Reshaping a small helical binder for an ester cyclase

The target is an ester cyclase from Actinomycetes, possibly a single domain of it: MRGHDLATVMTCYNGLWRPGGTARAADVIHPDFVRHGSSGELRGVDAFVRYVEHYRAAFPDLAFAVADWLAARDRLTVRYSFTGTHRRPFMGLPASGRPVTADGVAIYRVAEGRLVEIWDYLDLYGLERRLAAPPHSINPALAAQ

The starting design is a 79-residue minibinder: GFDKKKAKKTLDELEREADKLEKDPKASLEALKNEYQLVKMKLKGLKEDDEADEEIIKEVEKLKKKLEKMIEKKKAEDA

The site of interest on the target has a helical side, including His4, Asp5, Ala7, Thr8, Met10, Thr11, Asn14 and Arg24. Its strands contribute Phe64 through Ala67, Trp69, Leu76 and Thr83, while Arg2 and Arg18 sit in loops. Every structure here, and every gain, loss or tie, is a computational estimate rather than a measurement.

All changes are made in the binder, and each mutant is compared with the working design, meaning the best one so far. At first that is the starting design, which cannot be placed on the target with confidence, so its residues have no dependable contacts.

What is the expected effect of changing alanine 31 to lysine? Ala31 is a small residue in the binder's second helix, with no known partner on the target.

Result: It is expected to diminish binding. Lysine brings length and positive charge, but the binder still finds no reliable position, so no contact explains the loss. Ala31 stays.

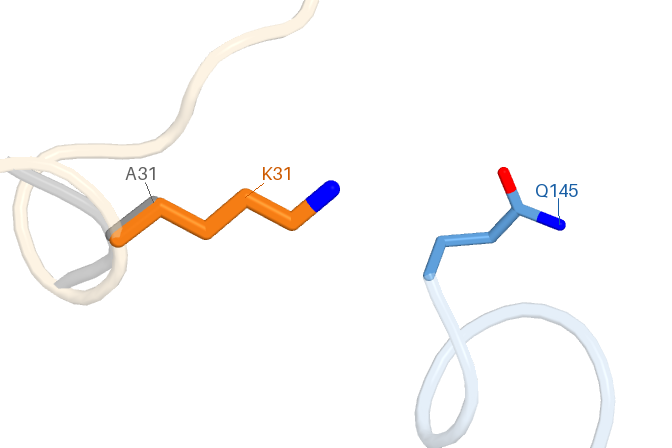
Alanine 31 to lysine near target Gln145, with the old binder laid onto the new pose, the old side chain gray, the new one orange and the target blue. Here and below, any dashes link polar atoms that lie close in one sampled model; only those that persist from model to model count as bonds in the text.

How does a mutant with glutamate 13 to histidine and leucine 38 to tyrosine compare with the working design? These sit in the first and second helices.

Result: It is predicted to bind more weakly. One change removes a negative charge and the other swaps a branched hydrocarbon for a bulkier ring. With the placement still uncertain, neither can be singled out, and both are dropped.

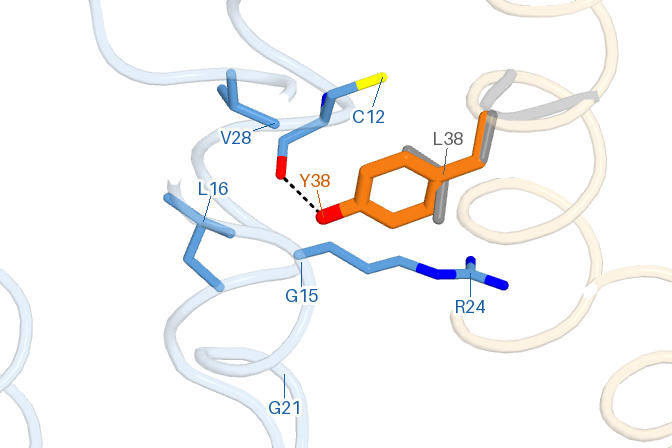
Leucine 38 to tyrosine, with the old binder laid onto the new pose, among target Cys12, Gly15, Leu16 and Arg24.

If a mutant with lysine 44 to alanine were built, would it beat the working design? Lys44 is a long, charged residue late in the second helix.

Result: Probably not; the two are predicted to be about even. Alanine suits a helix, but trimming the side chain yields no dependable interface, and Lys44 is kept.

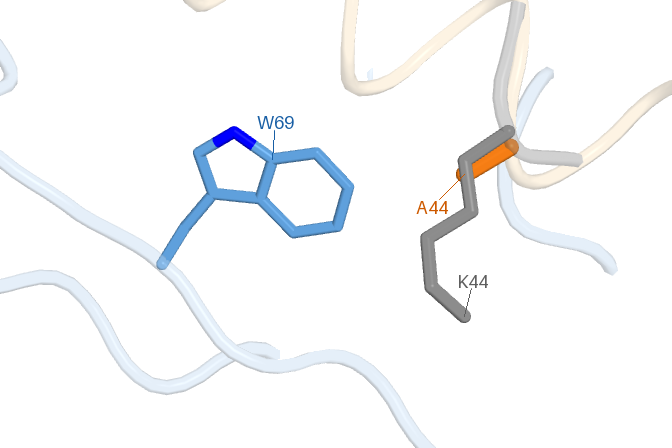
Lysine 44 to alanine beside target Trp69.

What should we expect from glutamate 13 to valine together with asparagine 34 to arginine? Both original residues are polar, in the first and second helices respectively.

Result: Binding is expected to weaken. Valine is less comfortable in a helix than glutamate, and arginine is much longer than asparagine. Either could matter, but there are no trustworthy contacts to decide between them.

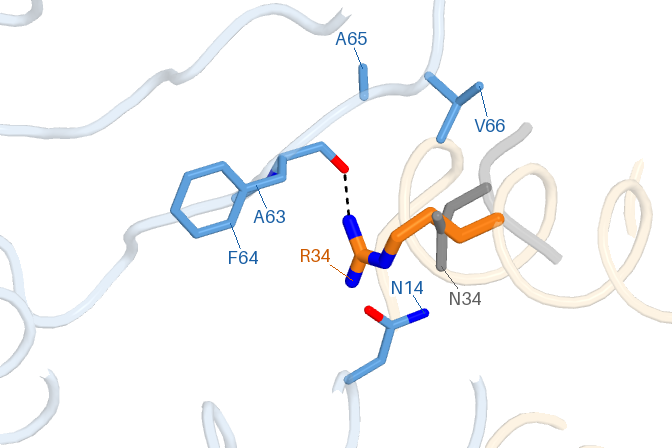
Asparagine 34 to arginine near target Asn14, Phe64, Ala65 and Val66.

How does lysine 6 to arginine, early in the first helix, compare with the working design?

Result: It is predicted to bind about as well. The swap preserves positive charge and a long side chain, which may be why little moves. The binder remains unplaced and keeps Lys6.

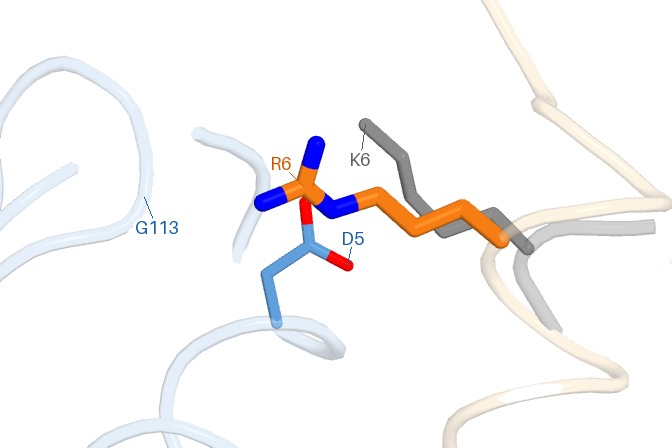
Lysine 6 to arginine with target Asp5 and Gly113.

Would combining lysine 40 to methionine with aspartate 49 to leucine beat the working design? Lys40 is in the second helix, and Asp49 is in the loop after it.

Result: Probably not; it is predicted to fall short. Both changes trade a charge for a greasy side chain, which generally pays only if that side chain gets buried. No convincing interface appears, and the loss belongs to the pair.

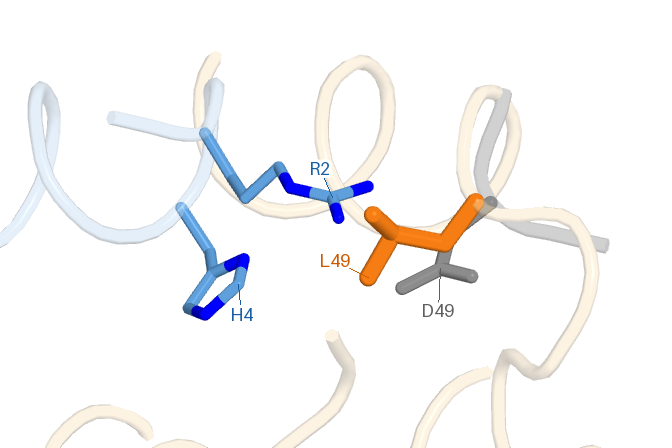
Aspartate 49 to leucine near target Arg2 and His4.

What is the expected effect of asparagine 34 to glutamine, alone in the second helix?

Result: It is expected to reduce binding. Glutamine offers the same amide one carbon farther out, so reach may matter here, although the modelled complex is too uncertain to show it.

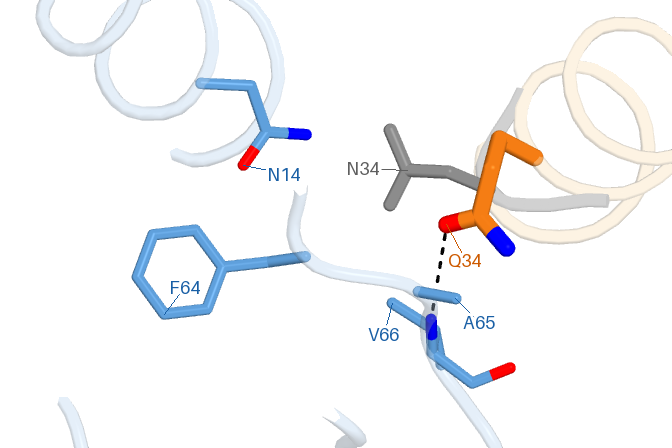
Asparagine 34 to glutamine beside target Asn14, Phe64, Ala65 and Val66.

How does the binder fare with glutamine 37 to lysine in the second helix and lysine 65 to arginine in the third?

Result: It is predicted to bind more weakly than the working design. The first change adds a positive charge and the second reshapes one. Neither has an identifiable partner, and neither is carried forward.

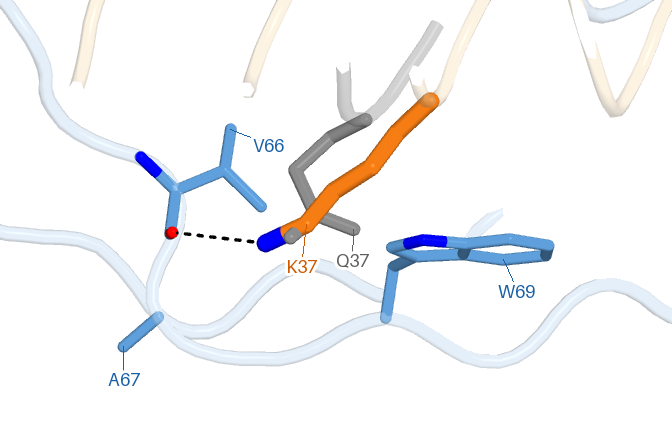
Glutamine 37 to lysine near target Val66, Ala67 and Trp69.

Assuming it were made, would threonine 10 to serine, in the first helix, come out ahead?

Result: Probably not; the prediction is roughly a tie. Serine keeps the hydroxyl and gives up a methyl group, a modest difference that leaves the binder's position unresolved. Thr10 stays.

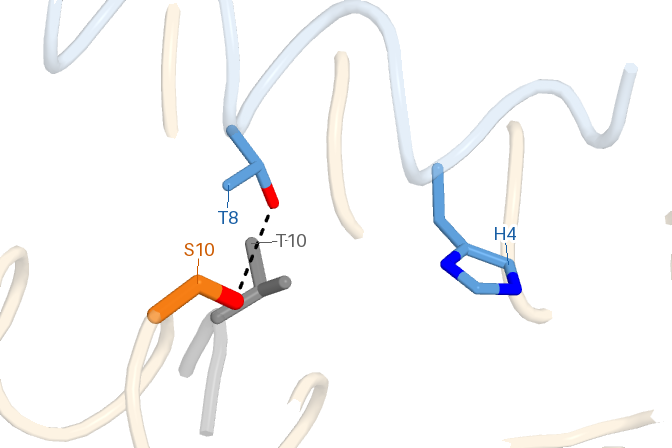
Threonine 10 to serine with target His4 and Thr8.

What should glutamine 37 to valine do to binding? Gln37 places a flexible amide midway along the second helix.

Result: It is expected to diminish binding. Valine cannot make side-chain hydrogen bonds, and its branching near the backbone is unfavorable in helices. Both are possible reasons, with no contacts to confirm either.

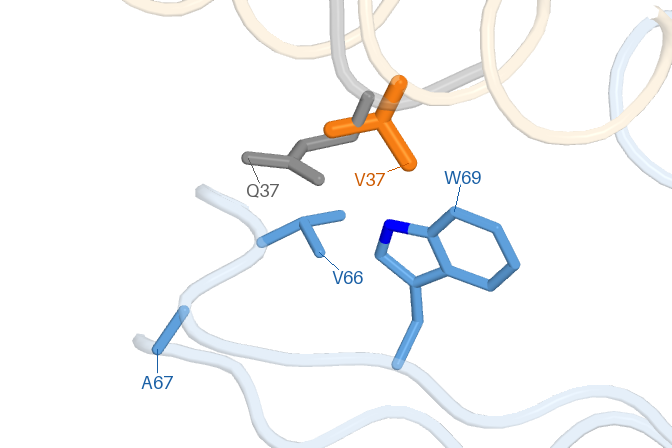
Glutamine 37 to valine beside target Val66, Ala67 and Trp69.

How does asparagine 34 to aspartate compare? This keeps the size of the second-helix residue but turns its amide into an acid.

Result: It is predicted to bind more weakly, again without a settled position. Since glutamine also loses here, as does the mutant containing arginine, position 34 may favor an amide that is both short and neutral.

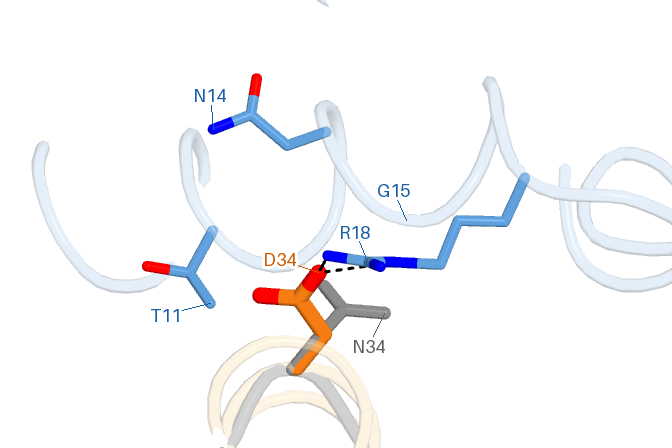
Asparagine 34 to aspartate, with the old binder laid onto the new pose, near target Thr11, Asn14, Gly15 and Arg18.

Would glutamine 37 to lysine, this time by itself, beat the working design?

Result: Probably not; they are predicted to be about level, and Gln37 stays. The earlier paired loss therefore seems to come from lysine 65 to arginine or from the combination. Position 37 may tolerate long, flexible side chains better than valine, though no reliable interface supports that reading.

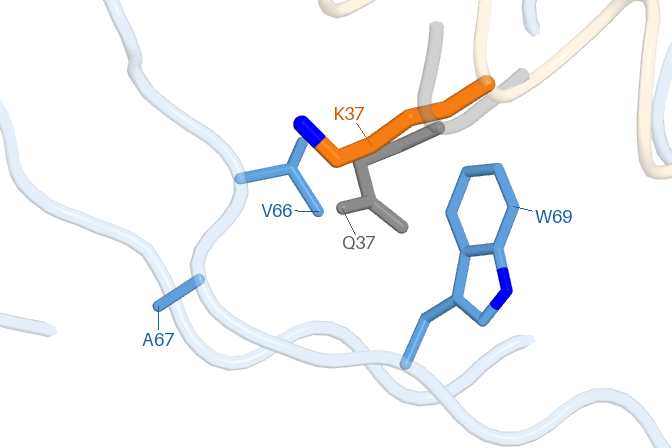
Glutamine 37 to lysine, made alone, with target Val66, Ala67 and Trp69.

What is the expected effect of glycine 1 to tyrosine, at the binder's flexible front end?

Result: It is expected to weaken binding. The large ring gains no dependable foothold on the target, and the cause of the loss is unclear.

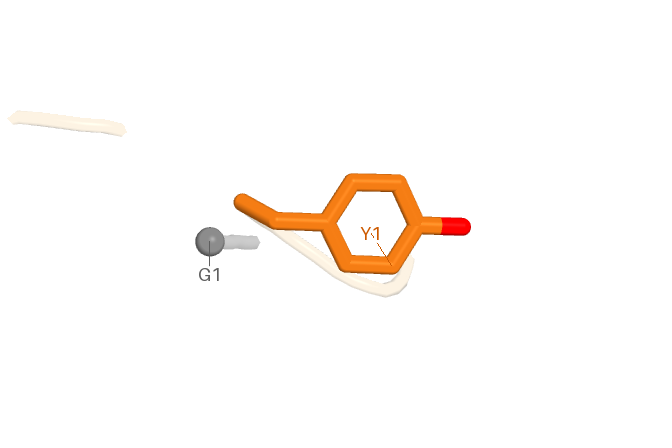
Glycine 1 to tyrosine, with the old binder laid onto the new pose and no target residue close enough to draw.

How does glutamate 30 to aspartate plus lysine 44 to leucine compare? The two lie toward opposite ends of the second helix.

Result: The mutant is predicted to bind more weakly. Aspartate keeps the negative charge on a shorter arm, while leucine removes a positive one. The tie with alanine at 44 does not clear leucine, so with the placement unresolved, either could be responsible.

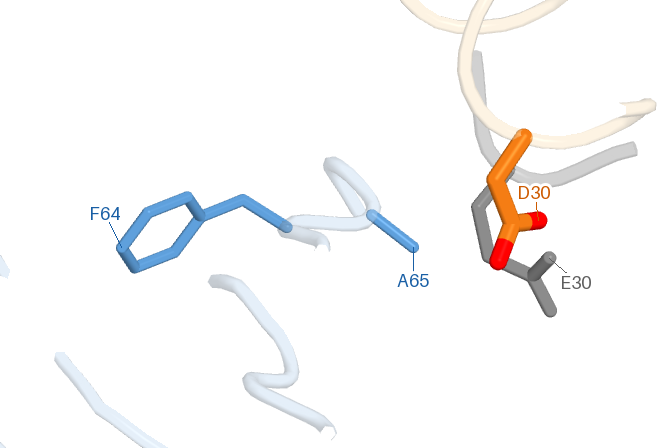
Glutamate 30 to aspartate near target Phe64 and Ala65.

If leucine 38 to lysine were built, would it outdo the working design? Leu38 is a hydrophobic residue in the middle of the second helix.

Result: Probably not; it is predicted to fall behind. The mutant containing tyrosine here also loses, so a plain hydrocarbon may suit this position, but there are no firm contacts to check that against.

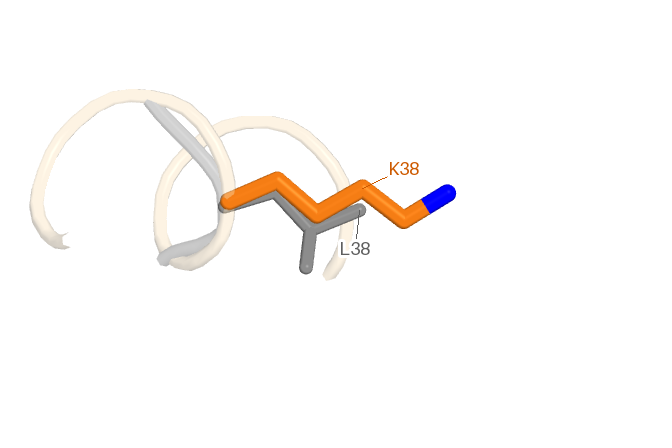
Leucine 38 to lysine, with the old binder laid onto the new pose and no target residue within drawing range.

What should we expect from glycine 1 to asparagine, back at the start of the chain?

Result: It is expected to have little effect. A small polar residue seems easier to accommodate here than tyrosine, but it does not anchor the binder. The starting sequence remains the working design.

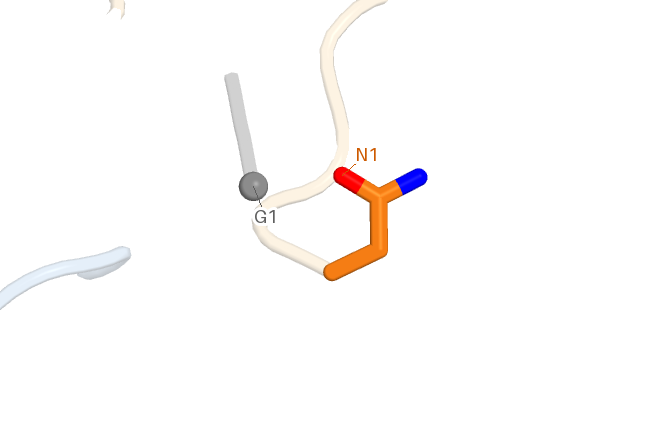
Glycine 1 to asparagine, with the old binder laid onto the new pose and no target residue near enough to show.

How does a mutant with glutamate 30 to leucine and valine 39 to threonine compare? Both residues are in the second helix, and neither has an established partner.

Result: It is predicted to bind far more tightly, and it becomes the working design with both changes. The binder now has a well-defined position, with Leu30 resting against the target's Ala65 and Thr83. Thr39 makes no lasting contact with the target.

A plausible reading is that alanine's methyl group and the carbon portion of threonine welcome leucine, whereas glutamate would have to shed water without a countercharge. That would fit aspartate's failure to help earlier. Still, Thr39 could act indirectly through the binder's fold, and neither change is tried alone, so they share the credit.

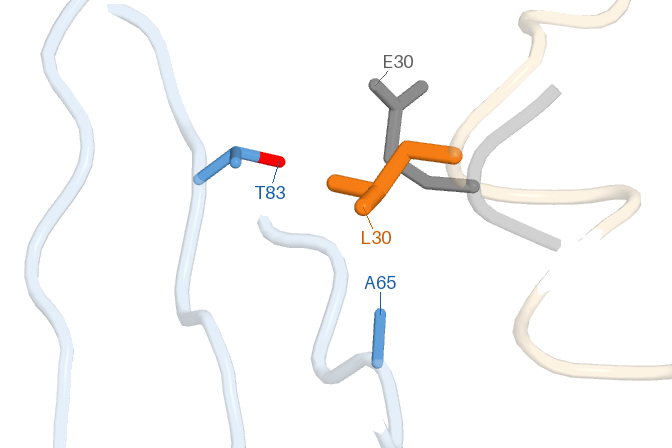
Glutamate 30 to leucine with target Ala65 and Thr83.

Would leucine 38 to glutamate together with lysine 42 to valine beat this working design? Leu38 lies against the target's Met10, Thr11 and Asn14. One helical turn along, Lys42 leans on the target's His4 and Ala7, and hydrogen bonds to the His4 backbone and to Thr8.

Result: Very unlikely; it is predicted to fall far short, and the binder can no longer be placed reliably. Glutamate would push a charge into a partly greasy patch, echoing the earlier loss with lysine at 38. Valine has neither the reach nor the hydrogen bonding of Lys42. Either or both could undo the interface, and both are discarded.

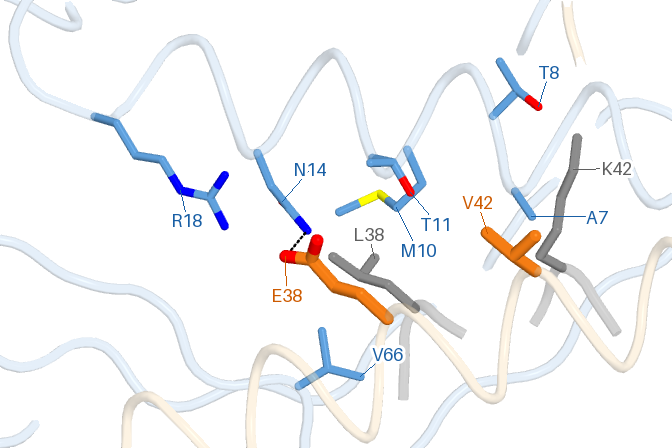
Leucine 38 to glutamate and lysine 42 to valine, with target Ala7, Thr8, Met10, Thr11 and Asn14.

What is the expected effect of lysine 42 to phenylalanine? Lys42 still touches the target's His4 and Ala7, with its hydrogen bonds to the His4 backbone and Thr8.

Result: It is expected to enhance binding, and the change is kept. Phe42 stays against His4 and Ala7 but forms neither hydrogen bond. Elsewhere, the binder's Thr10 loses its packing against target Thr11, and Gln37 its packing against target Trp69.

The likely explanation is that a broad, rigid ring covers the histidine and alanine better than a flexible lysine, without the cost of pulling a charge from water. Those hydrogen bonds appear dispensable, so if valine contributed to the previous loss, its small size is the better suspect.

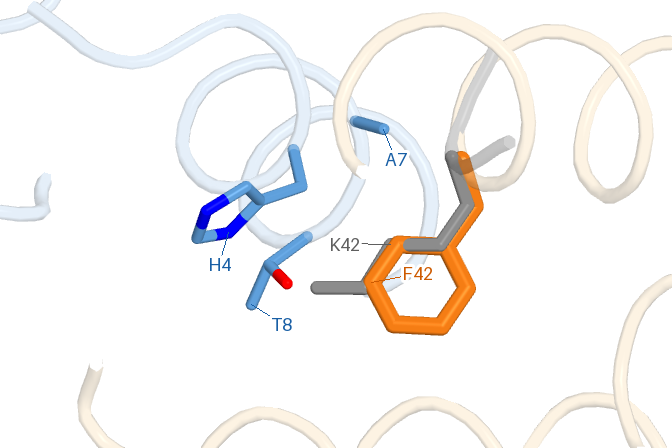
Lysine 42 to phenylalanine with target His4, Ala7 and Thr8.

The best design overall carries glutamate 30 to leucine, valine 39 to threonine and lysine 42 to phenylalanine. It has a confidently modelled interface and is predicted to bind far better than the start.

Its sequence is: GFDKKKAKKTLDELEREADKLEKDPKASLLALKNEYQLTKMFLKGLKEDDEADEEIIKEVEKLKKKLEKMIEKKKAEDA

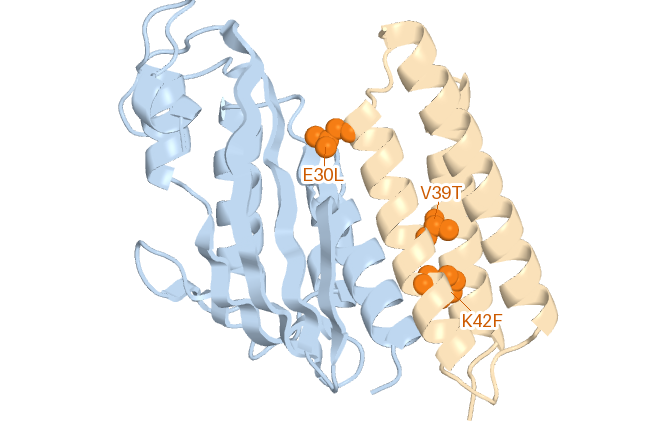
The whole final complex, with the target pale blue, the binder pale orange and the side chains that differ from the start as orange spheres.

What does this target want? The predictions favor a hydrophobic stripe along the binder's second helix. Leu30, introduced alongside Thr39, covers target Ala65 and Thr83, and Leu38 meets target Met10, Thr11 and Asn14. Met41, never varied, nestles among target Ala7, Met10, Trp69 and Leu76. Position 42 prefers an aromatic ring to lysine against target His4 and Ala7, with the binder's Phe2 and Leu46 also closing around His4.

Neutral amides suit the polar spots along that stripe. Asn34 hydrogen bonds to target Asn14 and the Val66 backbone, while Gln37 lies over target Val66 and Ala67 and hydrogen bonds to Trp69, which Lys44 also touches. From the first helix, Thr10 hydrogen bonds to target Thr8 and Leu14 rests on target Thr11.

At the rim, the model favors opposite charges: binder Lys6 with target Asp5, Glu17 with target Arg18, and Asp49 and Glu51 with target Arg2. The binder's Lys9 sits near the like-charged target Arg24, a possible weakness that remains untested.

The predictions argue against a charge at 38, a longer or charged residue at 34, and valine at 37, though most of that evidence comes from binders with no settled position. They also caution against acids at 30 and a small side chain at 42, each judged only alongside another change. Overall, they favor well-fitted hydrophobic side chains across the center, amides where hydrogen bonds are available, and complementary charges at the edges.